# Mutations at the interface of a minibinder against a DUF1488 family protein

The target is a DUF1488 family protein from Hyphomicrobiales.

Target sequence: MKVEVSHHVDASEPDAQGFHDYHYEYDIFTFSDGDVSFLVRAYTDQPHEASFMARHVADRRHLLTERDLQNPLLLEAQDYLRTAGKTDLNWLDGERSEYRPIAPAASQRTDP

Starting binder sequence: MDPKLKRILLRAAKRLAAKYKPGSKERLMVEEIIDLVEFGVMPLPEVFDELAGHKPGLSDVLTDEDKEEIKSIPGLSPRHIEAILKPSKQ

Here is the predicted structure of the unmutated complex.
């Protein structure tokens, strides 16, 4: 598994006083194996949280479905994120238009 | 997704999300909209309906000009128009 991290700022244009209506700061993790990758966002002000946003296959973006939760690459990405202290994991379910929690590692992998 | 709709929704939703505490249910609901719209996918109308049950809602951060432009977007269903423009009930 290849891991790439990039840092981002997404901010509104400042007003006349220099204030922003919004200012978001986050990292994007890209977890890759061959042509497949998963994109994860982690806001800097929520240090224990991360959100799986999309699957890429080659250069094409796909919304996630429940089938993706069983992908070995996504499972390995969860281990990486949890080891880095990101224990509150969720994923954007494209079919439901909602973020849903990912079950804790103990319930998924090691002991049913 | 129509580029004008994408721009209007992203600007409004990002402003709305900033009014809610990080990690709150309301913040996550608005982030669903932001992330799907960034992807170019129209959220289900039920997502907009649920958000309108919270104060502030998406219609509270849309200008009157934005609302009129949304009503005229080609291919946008009446169900979505109603849900996006739905007044906050609380």
């Amino acid at each position: 598994m290849k891991v790439e991290v990039s840092h981002h700022v997404d901010a509104s244009e400042p007003d006349a006083q220099g204030f922003h209506d919004y200012h978001y700061e986050y990292d994007i993790f890209t977890f890759s194996d061959g042509d497949v990758s998963f994109l994860v966002r982690a806001y800097t002000d929520q240090p224990h949280e991360a959100s799986f946003m999309a699957r890429h296959v080659a250069d094409r973006r796909h919304l996630l479905t429940e089938r993706d939760l069983q992908n070995p690459l996504l499972l390995e990405a969860q281990d990486y994120l949890r080891t880095a202290g990101k224990t509150d994991l969720n994923w954007l379910d494209g079919e439901r238009s909602e973020y849903r929690p990912i079950a804790p590692a103990a319930s998924q992998r090691t002991d049913p | 997704m129509d580029p004008k709709l994408k721009r209007i929704l992203l600007r409004a939703a990002k402003r709305l999300a900033a009014k809610y505490k990080p990690g709150s249910k309301e913040r996550l609901m608005v982030e669903e909209i932001i992330d799907l719209v960034e992807f170019g996918v129209m959220p289900l109308p039920e997502v907009f309906d649920e958000l309108a049950g919270h104060k502030p809602g998406l219609s509270d951060v849309l200008t009157d000009e934005d609302k009129e432009e949304i009503k005229s977007i080609p291919g946008l269903s009446p169900r979505h128009i109603e849900a996006i423009l739905k007044p906050s009930k609380q």

All structures and outcomes described here come from a structure prediction model, and none has been tested experimentally.

## Helix 2 and the loop that follows it

F39K+L44N ranks far worse than the starting design. In that design, F39 of binder helix 2 rests against target R61, H62 and L63, while loop residue L44 contacts target R96 and S97, with a backbone hydrogen bond to S97. The variant cannot be placed reliably on the target. A lysine near R61 may be repelled, but the two mutations are not separated.

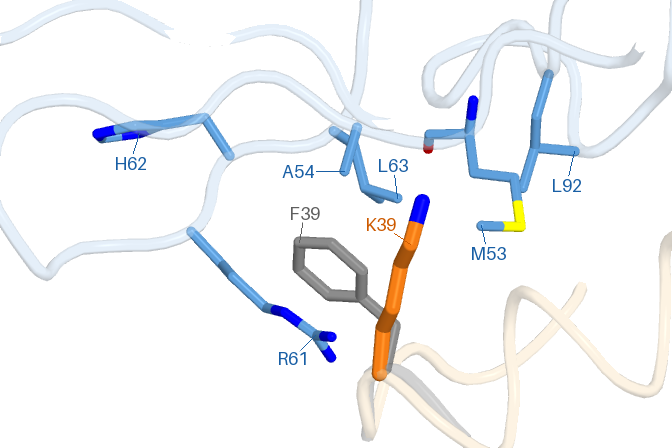
F39K, laid onto the earlier design's pose near target R61, H62 and L63, with the old side chain gray, the new one orange and target residues blue. Throughout, dashed lines are the polar contacts of just the one model drawn; only those that persist from model to model count as bonds in the text.

E32K+V47Y also ranks far below the start. Binder E32, in helix 2, lies against target E98 and Y99 and hydrogen bonds to the Y99 backbone, while V47 in helix 3 meets target S97. No dependable binding mode emerges, so any harm from the reversed charge or the bulky ring remains conjecture.

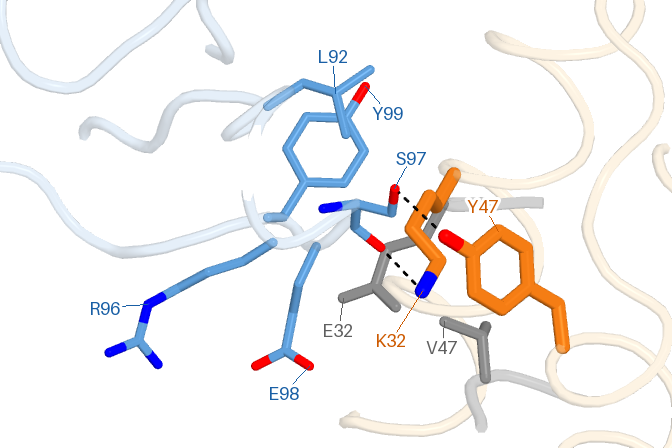
E32K+V47Y beside target L92 and R96 through Y99.

L28I+P43H is predicted to bind much more weakly than the start. Originally, L28 in helix 2 sits against target Y99, and loop residue P43 only grazes target S97. Beta branching could disturb the helix, and losing proline could loosen the loop, but the variant's placement is too uncertain to tell.

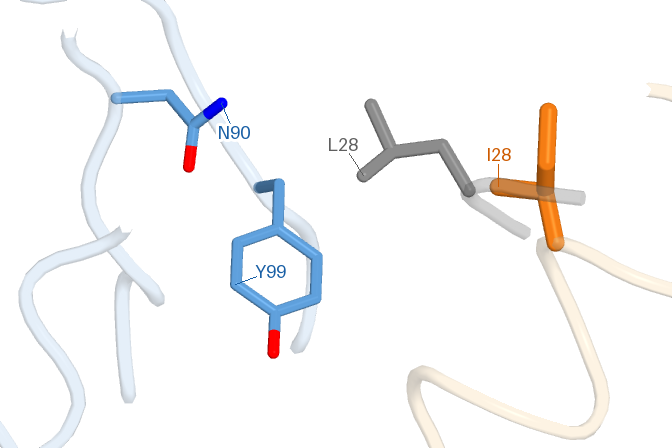
L28I near target N90 and Y99.

## Helix 1 and the face of helix 2

With A18V+F39A, the ranking falls far below the start. A18 in helix 1 nestles against target Y22 and shares a backbone hydrogen bond with target Y24. Valine may crowd this close approach, while alanine at binder position 39 removes the ring that met target R61 through L63. The new contacts cannot be assigned with confidence.

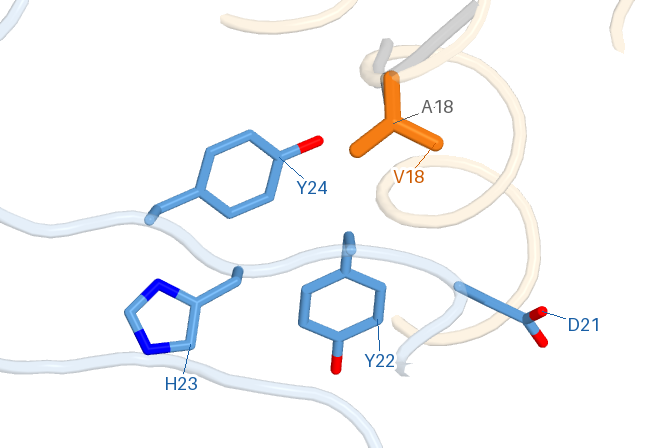
A18V, laid onto the earlier design's pose, beside target D21 through Y24.

K14Q+E31D likewise ranks far worse. K14 in helix 1 forms a salt bridge with target D10 and lies along target Y22 and Y24, and E31 in helix 2 contacts target Y43. Glutamine lacks the charge and aspartate shortens the reach, either of which might explain why no reliable complex is predicted.

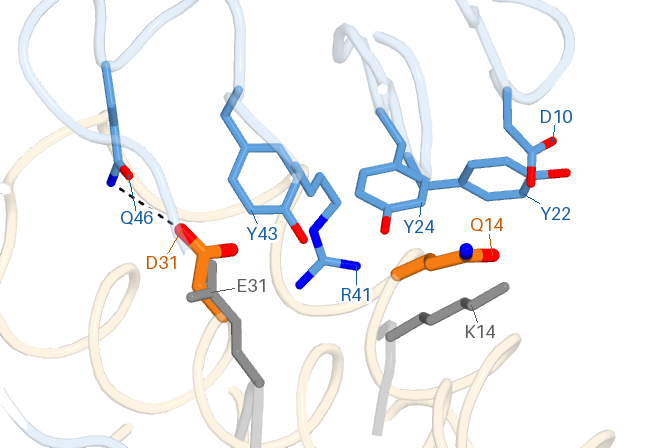
K14Q+E31D with target D10, Y22, Y24, R41 and Y43.

Predicted binding is also much weaker for K14N+G23Q, so the start remains the best design so far. Binder K14 again loses the charge that pairs with target D10, while loop residue G23, which skims target Q46, gains a side chain. The variant's position on the target is uncertain. Both K14 variants suggest that the lysine matters, although neither isolates it.

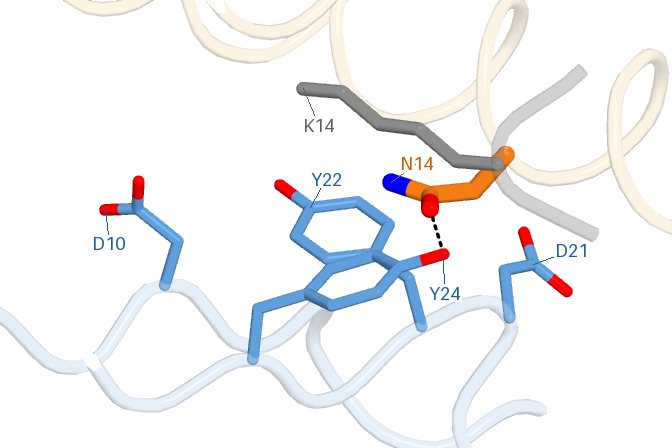
K14N near target D10, D21, Y22 and Y24.

A17F+E32S ranks better and becomes the best design so far. Where A17 in helix 1 hardly reached target Y24, F17 engages both Y24 and Y43. Binder S32 stays against target E98 and Y99, but hydrogen bonds to the backbone of S97 instead of Y99. Elsewhere, binder R27 gains a hydrogen bond to target Q46. Added aromatic contact, removal of a negative charge beside E98, or both may account for the gain.

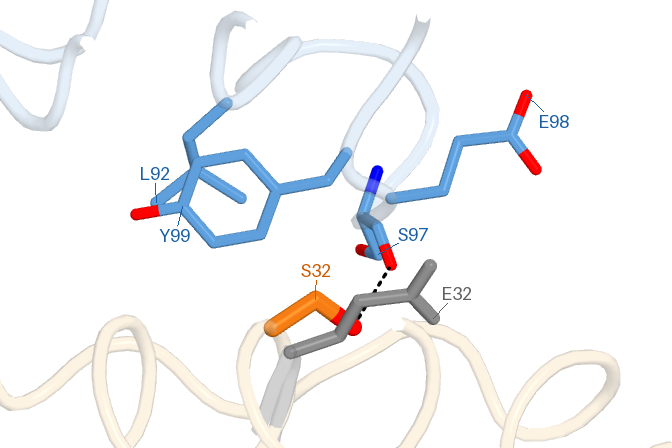
E32S among target L92, S97, E98 and Y99.

Adding E31F to this design makes it rank worse. By now binder E31 forms a salt bridge with target R41 and a hydrogen bond to target S51. Phenylalanine lies against target Y43 and Y99 but can make neither polar interaction, and binder S32 loses contact with Y99. A rigid nonpolar ring may be a poor match for this partly polar site.

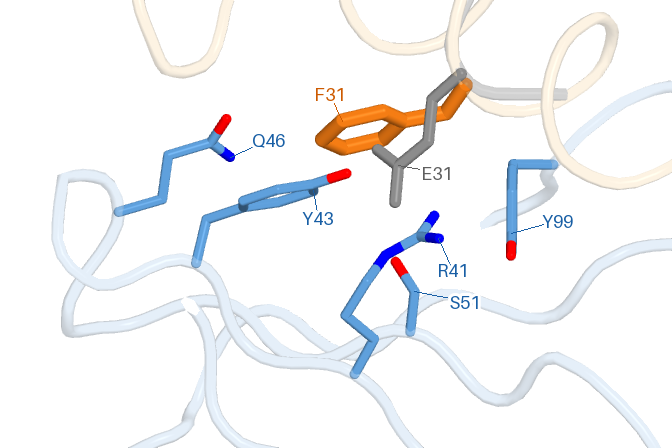
E31F with target R41, Y43, S51 and Y99.

S32A is predicted to bind more tightly and is carried forward. Alanine gives up the hydrogen bond to the target S97 backbone yet remains against E98 and Y99. That bond appears dispensable, and a small, nonpolar, helix-favoring residue probably suits this spot better.

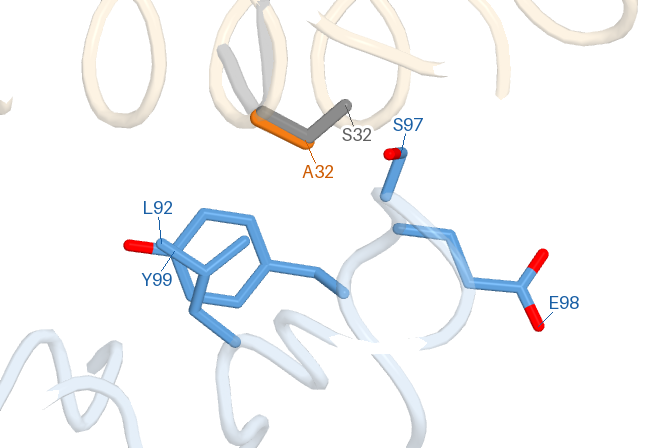
S32A beside target L92, S97, E98 and Y99.

F17G+V47S ranks far worse than the best design so far. Glycine loses target Y43 and only brushes Y24, and serine fails to maintain valine's contact with target S97. Binder R27 also loses its polar links to target D45 and Q46. Reduced contact and a more flexible helix 1 are both plausible causes.

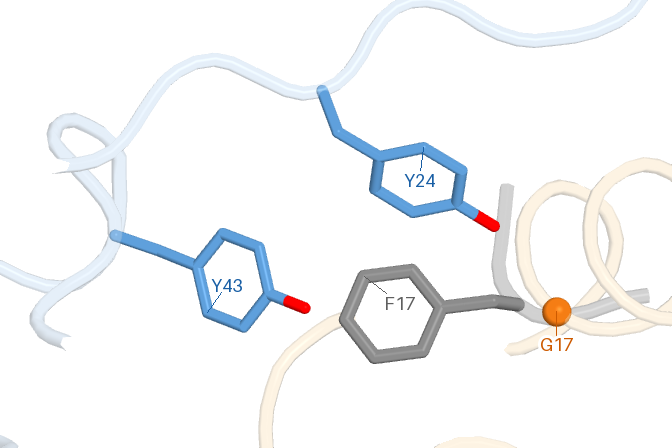
F17G near target Y24 and Y43.

## Along helix 2 and into the adjoining loop

F39M+V41Q leaves the ranking essentially unchanged and is not retained. Methionine preserves phenylalanine's contacts with target R61 and L63, though not H62, and glutamine in the loop meets L63 as valine did. A sizable hydrophobic side chain may therefore be enough at binder position 39, even without a ring.

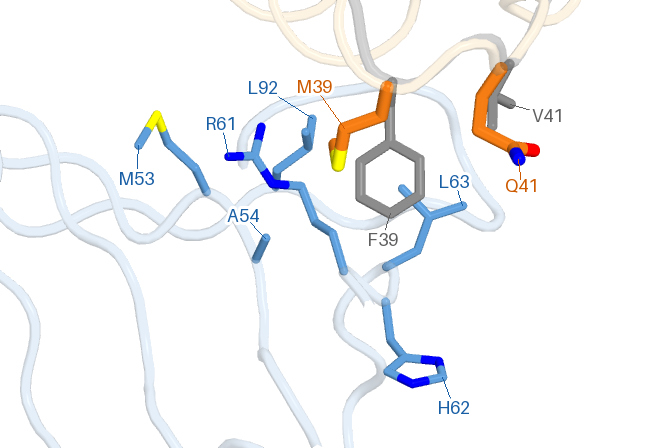
F39M+V41Q with target M53, R61, H62 and L63.

F17A+E31R ranks better, giving a new best design so far. Binder position 17 returns to alanine and relinquishes its aromatic contacts. R31 lies against target Y43 and Y99, without glutamate's bonds to R41 and S51, and binder F39 now reaches target M53. Arginine can interact favorably with tyrosine rings while remaining polar, which may explain the gain, although its effect is not isolated. Evidently neither F17 nor the E31 salt bridge is essential.

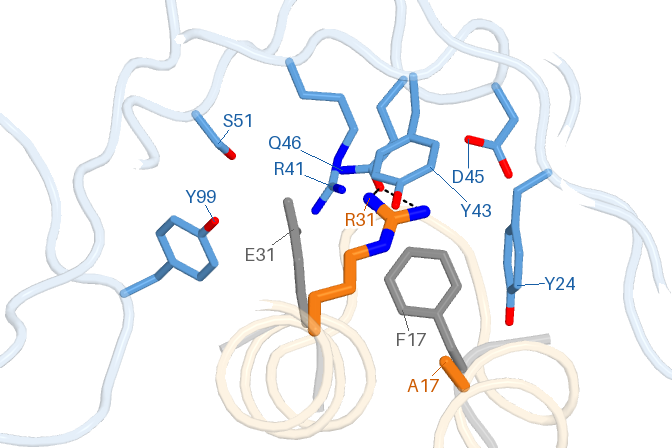
F17A+E31R among target Y24, R41, Y43, S51 and Y99.

E38D, though chemically conservative, ranks far worse. E38 in helix 2 has no persistent target contact, and aspartate only skims target R61. Farther away, binder R31 loses target Y43, and binder L44 loses target R96 and its backbone hydrogen bond to S97. The local contacts do not explain so large a drop, though aspartate's lower helix propensity may contribute.

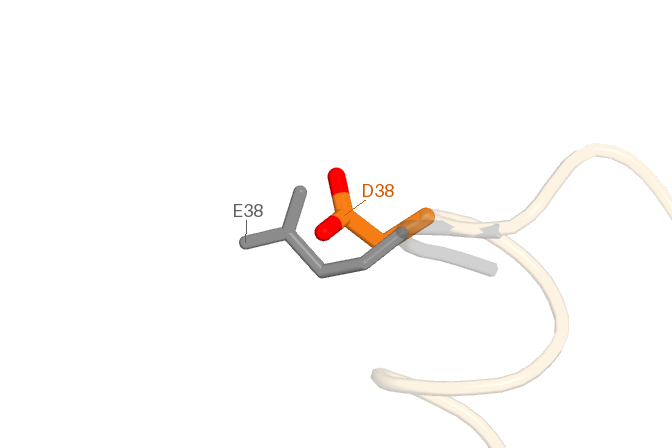
E38D, with no target residue close enough to be drawn.

L44K makes no appreciable difference to predicted binding, and leucine stays. Lysine reproduces the contacts with target R96 and S97, including the backbone hydrogen bond. This loop position seems to depend more on backbone placement and an aliphatic stretch than on the side chain's tip.

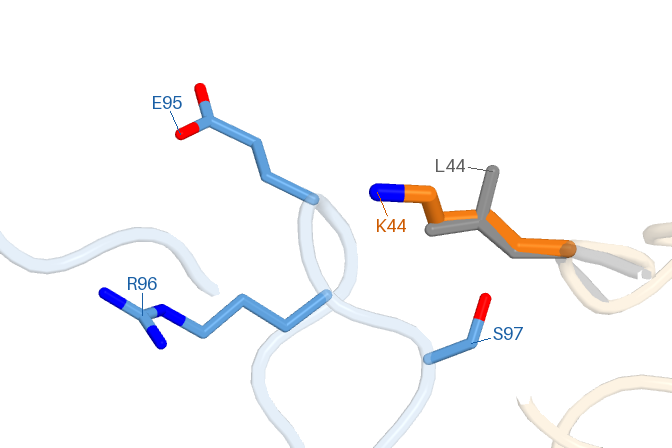
L44K beside target E95, R96 and S97.

Much weaker binding is predicted for L28H. Histidine exchanges leucine's contact with target Y99 for a hydrogen bond to target E49, and binder P22, R31 and F39 lose contact with target D45, Y43 and L63, respectively. Nonpolar contact with Y99 probably helps to seat helix 2 in a way the new polar bond cannot.

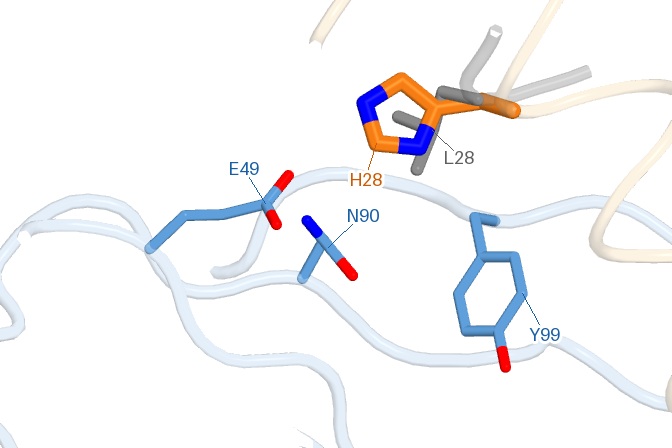
L28H with target E49, N90 and Y99.

## Around target Y24 and Y43

A17L+P43I ranks far below the best design so far. Leucine makes fuller contact with target Y24, while isoleucine, like proline, scarcely reaches target S97. Binder R31 and E38 gain salt bridges to target E49 and R41, but binder K14, A18 and L36 lose their packing against target Y24, Y22 and L63, respectively. Either mutation could be shifting the binder away from its earlier fit.

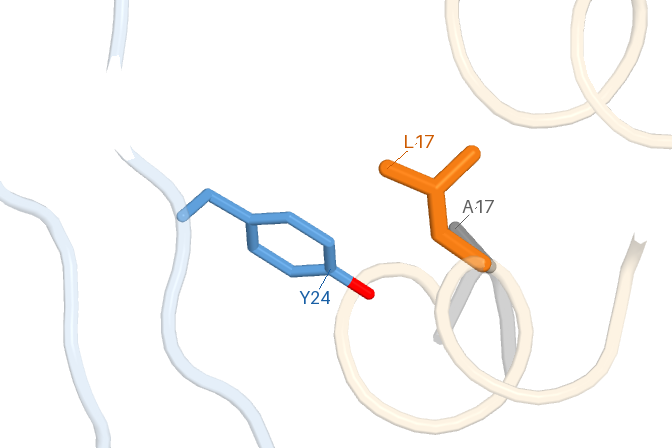
A17L next to target Y24.

P22N+R31F also ranks far worse. Loop residue P22 rests on target D45 and Q46, whereas asparagine keeps Q46 and hydrogen bonds to the D45 backbone. F31 retains target Y43 but trades Y99 for Y24, and binder L44 detaches from target R96 and S97. The result agrees with the earlier penalty for phenylalanine at position 31, although losing proline's rigidity may also matter.

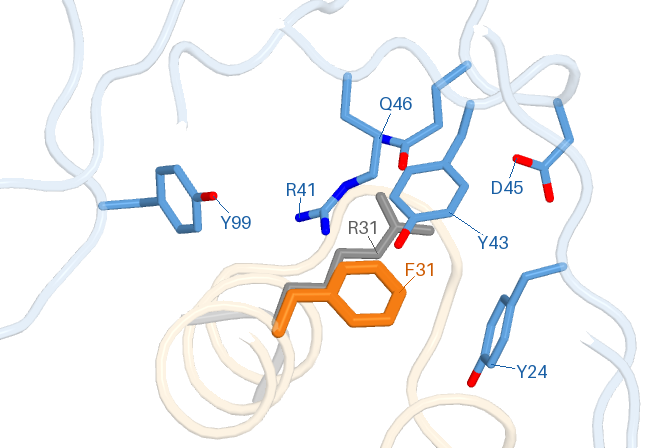
R31F among target Y24, R41, Y43 and Y99.

## The whole interface

The best design overall is the one produced by F17A+E31R. Because position 17 has reverted, it differs from the start only by E31R+E32A, and it ranks far better, with a confidently predicted interface.

Final binder sequence: MDPKLKRILLRAAKRLAAKYKPGSKERLMVRAIIDLVEFGVMPLPEVFDELAGHKPGLSDVLTDEDKEEIKSIPGLSPRHIEAILKPSKQ

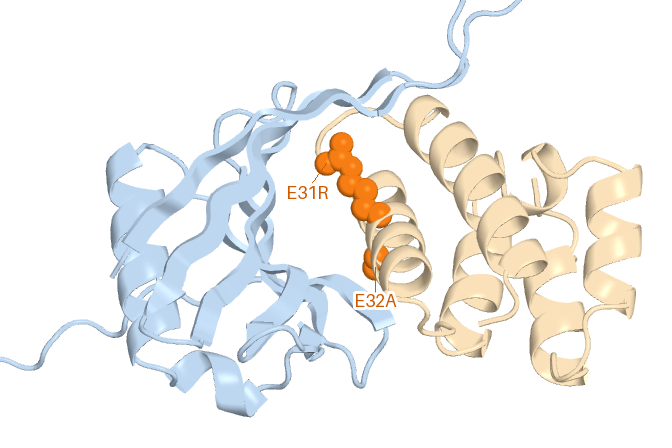
The final complex, with the target pale blue, the binder pale orange and the side chains that differ from the start as orange spheres.

The predictions favor a binder whose helix 2 sits closely around target Y99, with a nonpolar leucine at position 28, a small alanine at 32 and, with less direct support, an arginine at 31 that also reaches target Y43. Binder D35 pairs with target R41 and hydrogen bonds to Y99, and binder L36 contacts target L63, L92 and S97, although neither is varied here. Position 39 appears to need a large hydrophobic residue, phenylalanine or methionine, against target R61 and L63.

In helix 1, the favored design pairs positively charged K14 and R15 with target D10 and D21 and keeps a small residue at 18 beside target Y22. Loop position 44 accepts leucine or lysine, both of which keep the backbone hydrogen bond to target S97.

Single mutations argue against histidine at binder position 28, phenylalanine at 31 and aspartate at 38. Paired mutations suggest, less certainly, avoiding the loss of K14, P22, P43 or V47, glycine or leucine at 17, and alanine or lysine at 39. New hydrogen bonds and salt bridges are not in themselves expected to tighten binding when they cost established packing.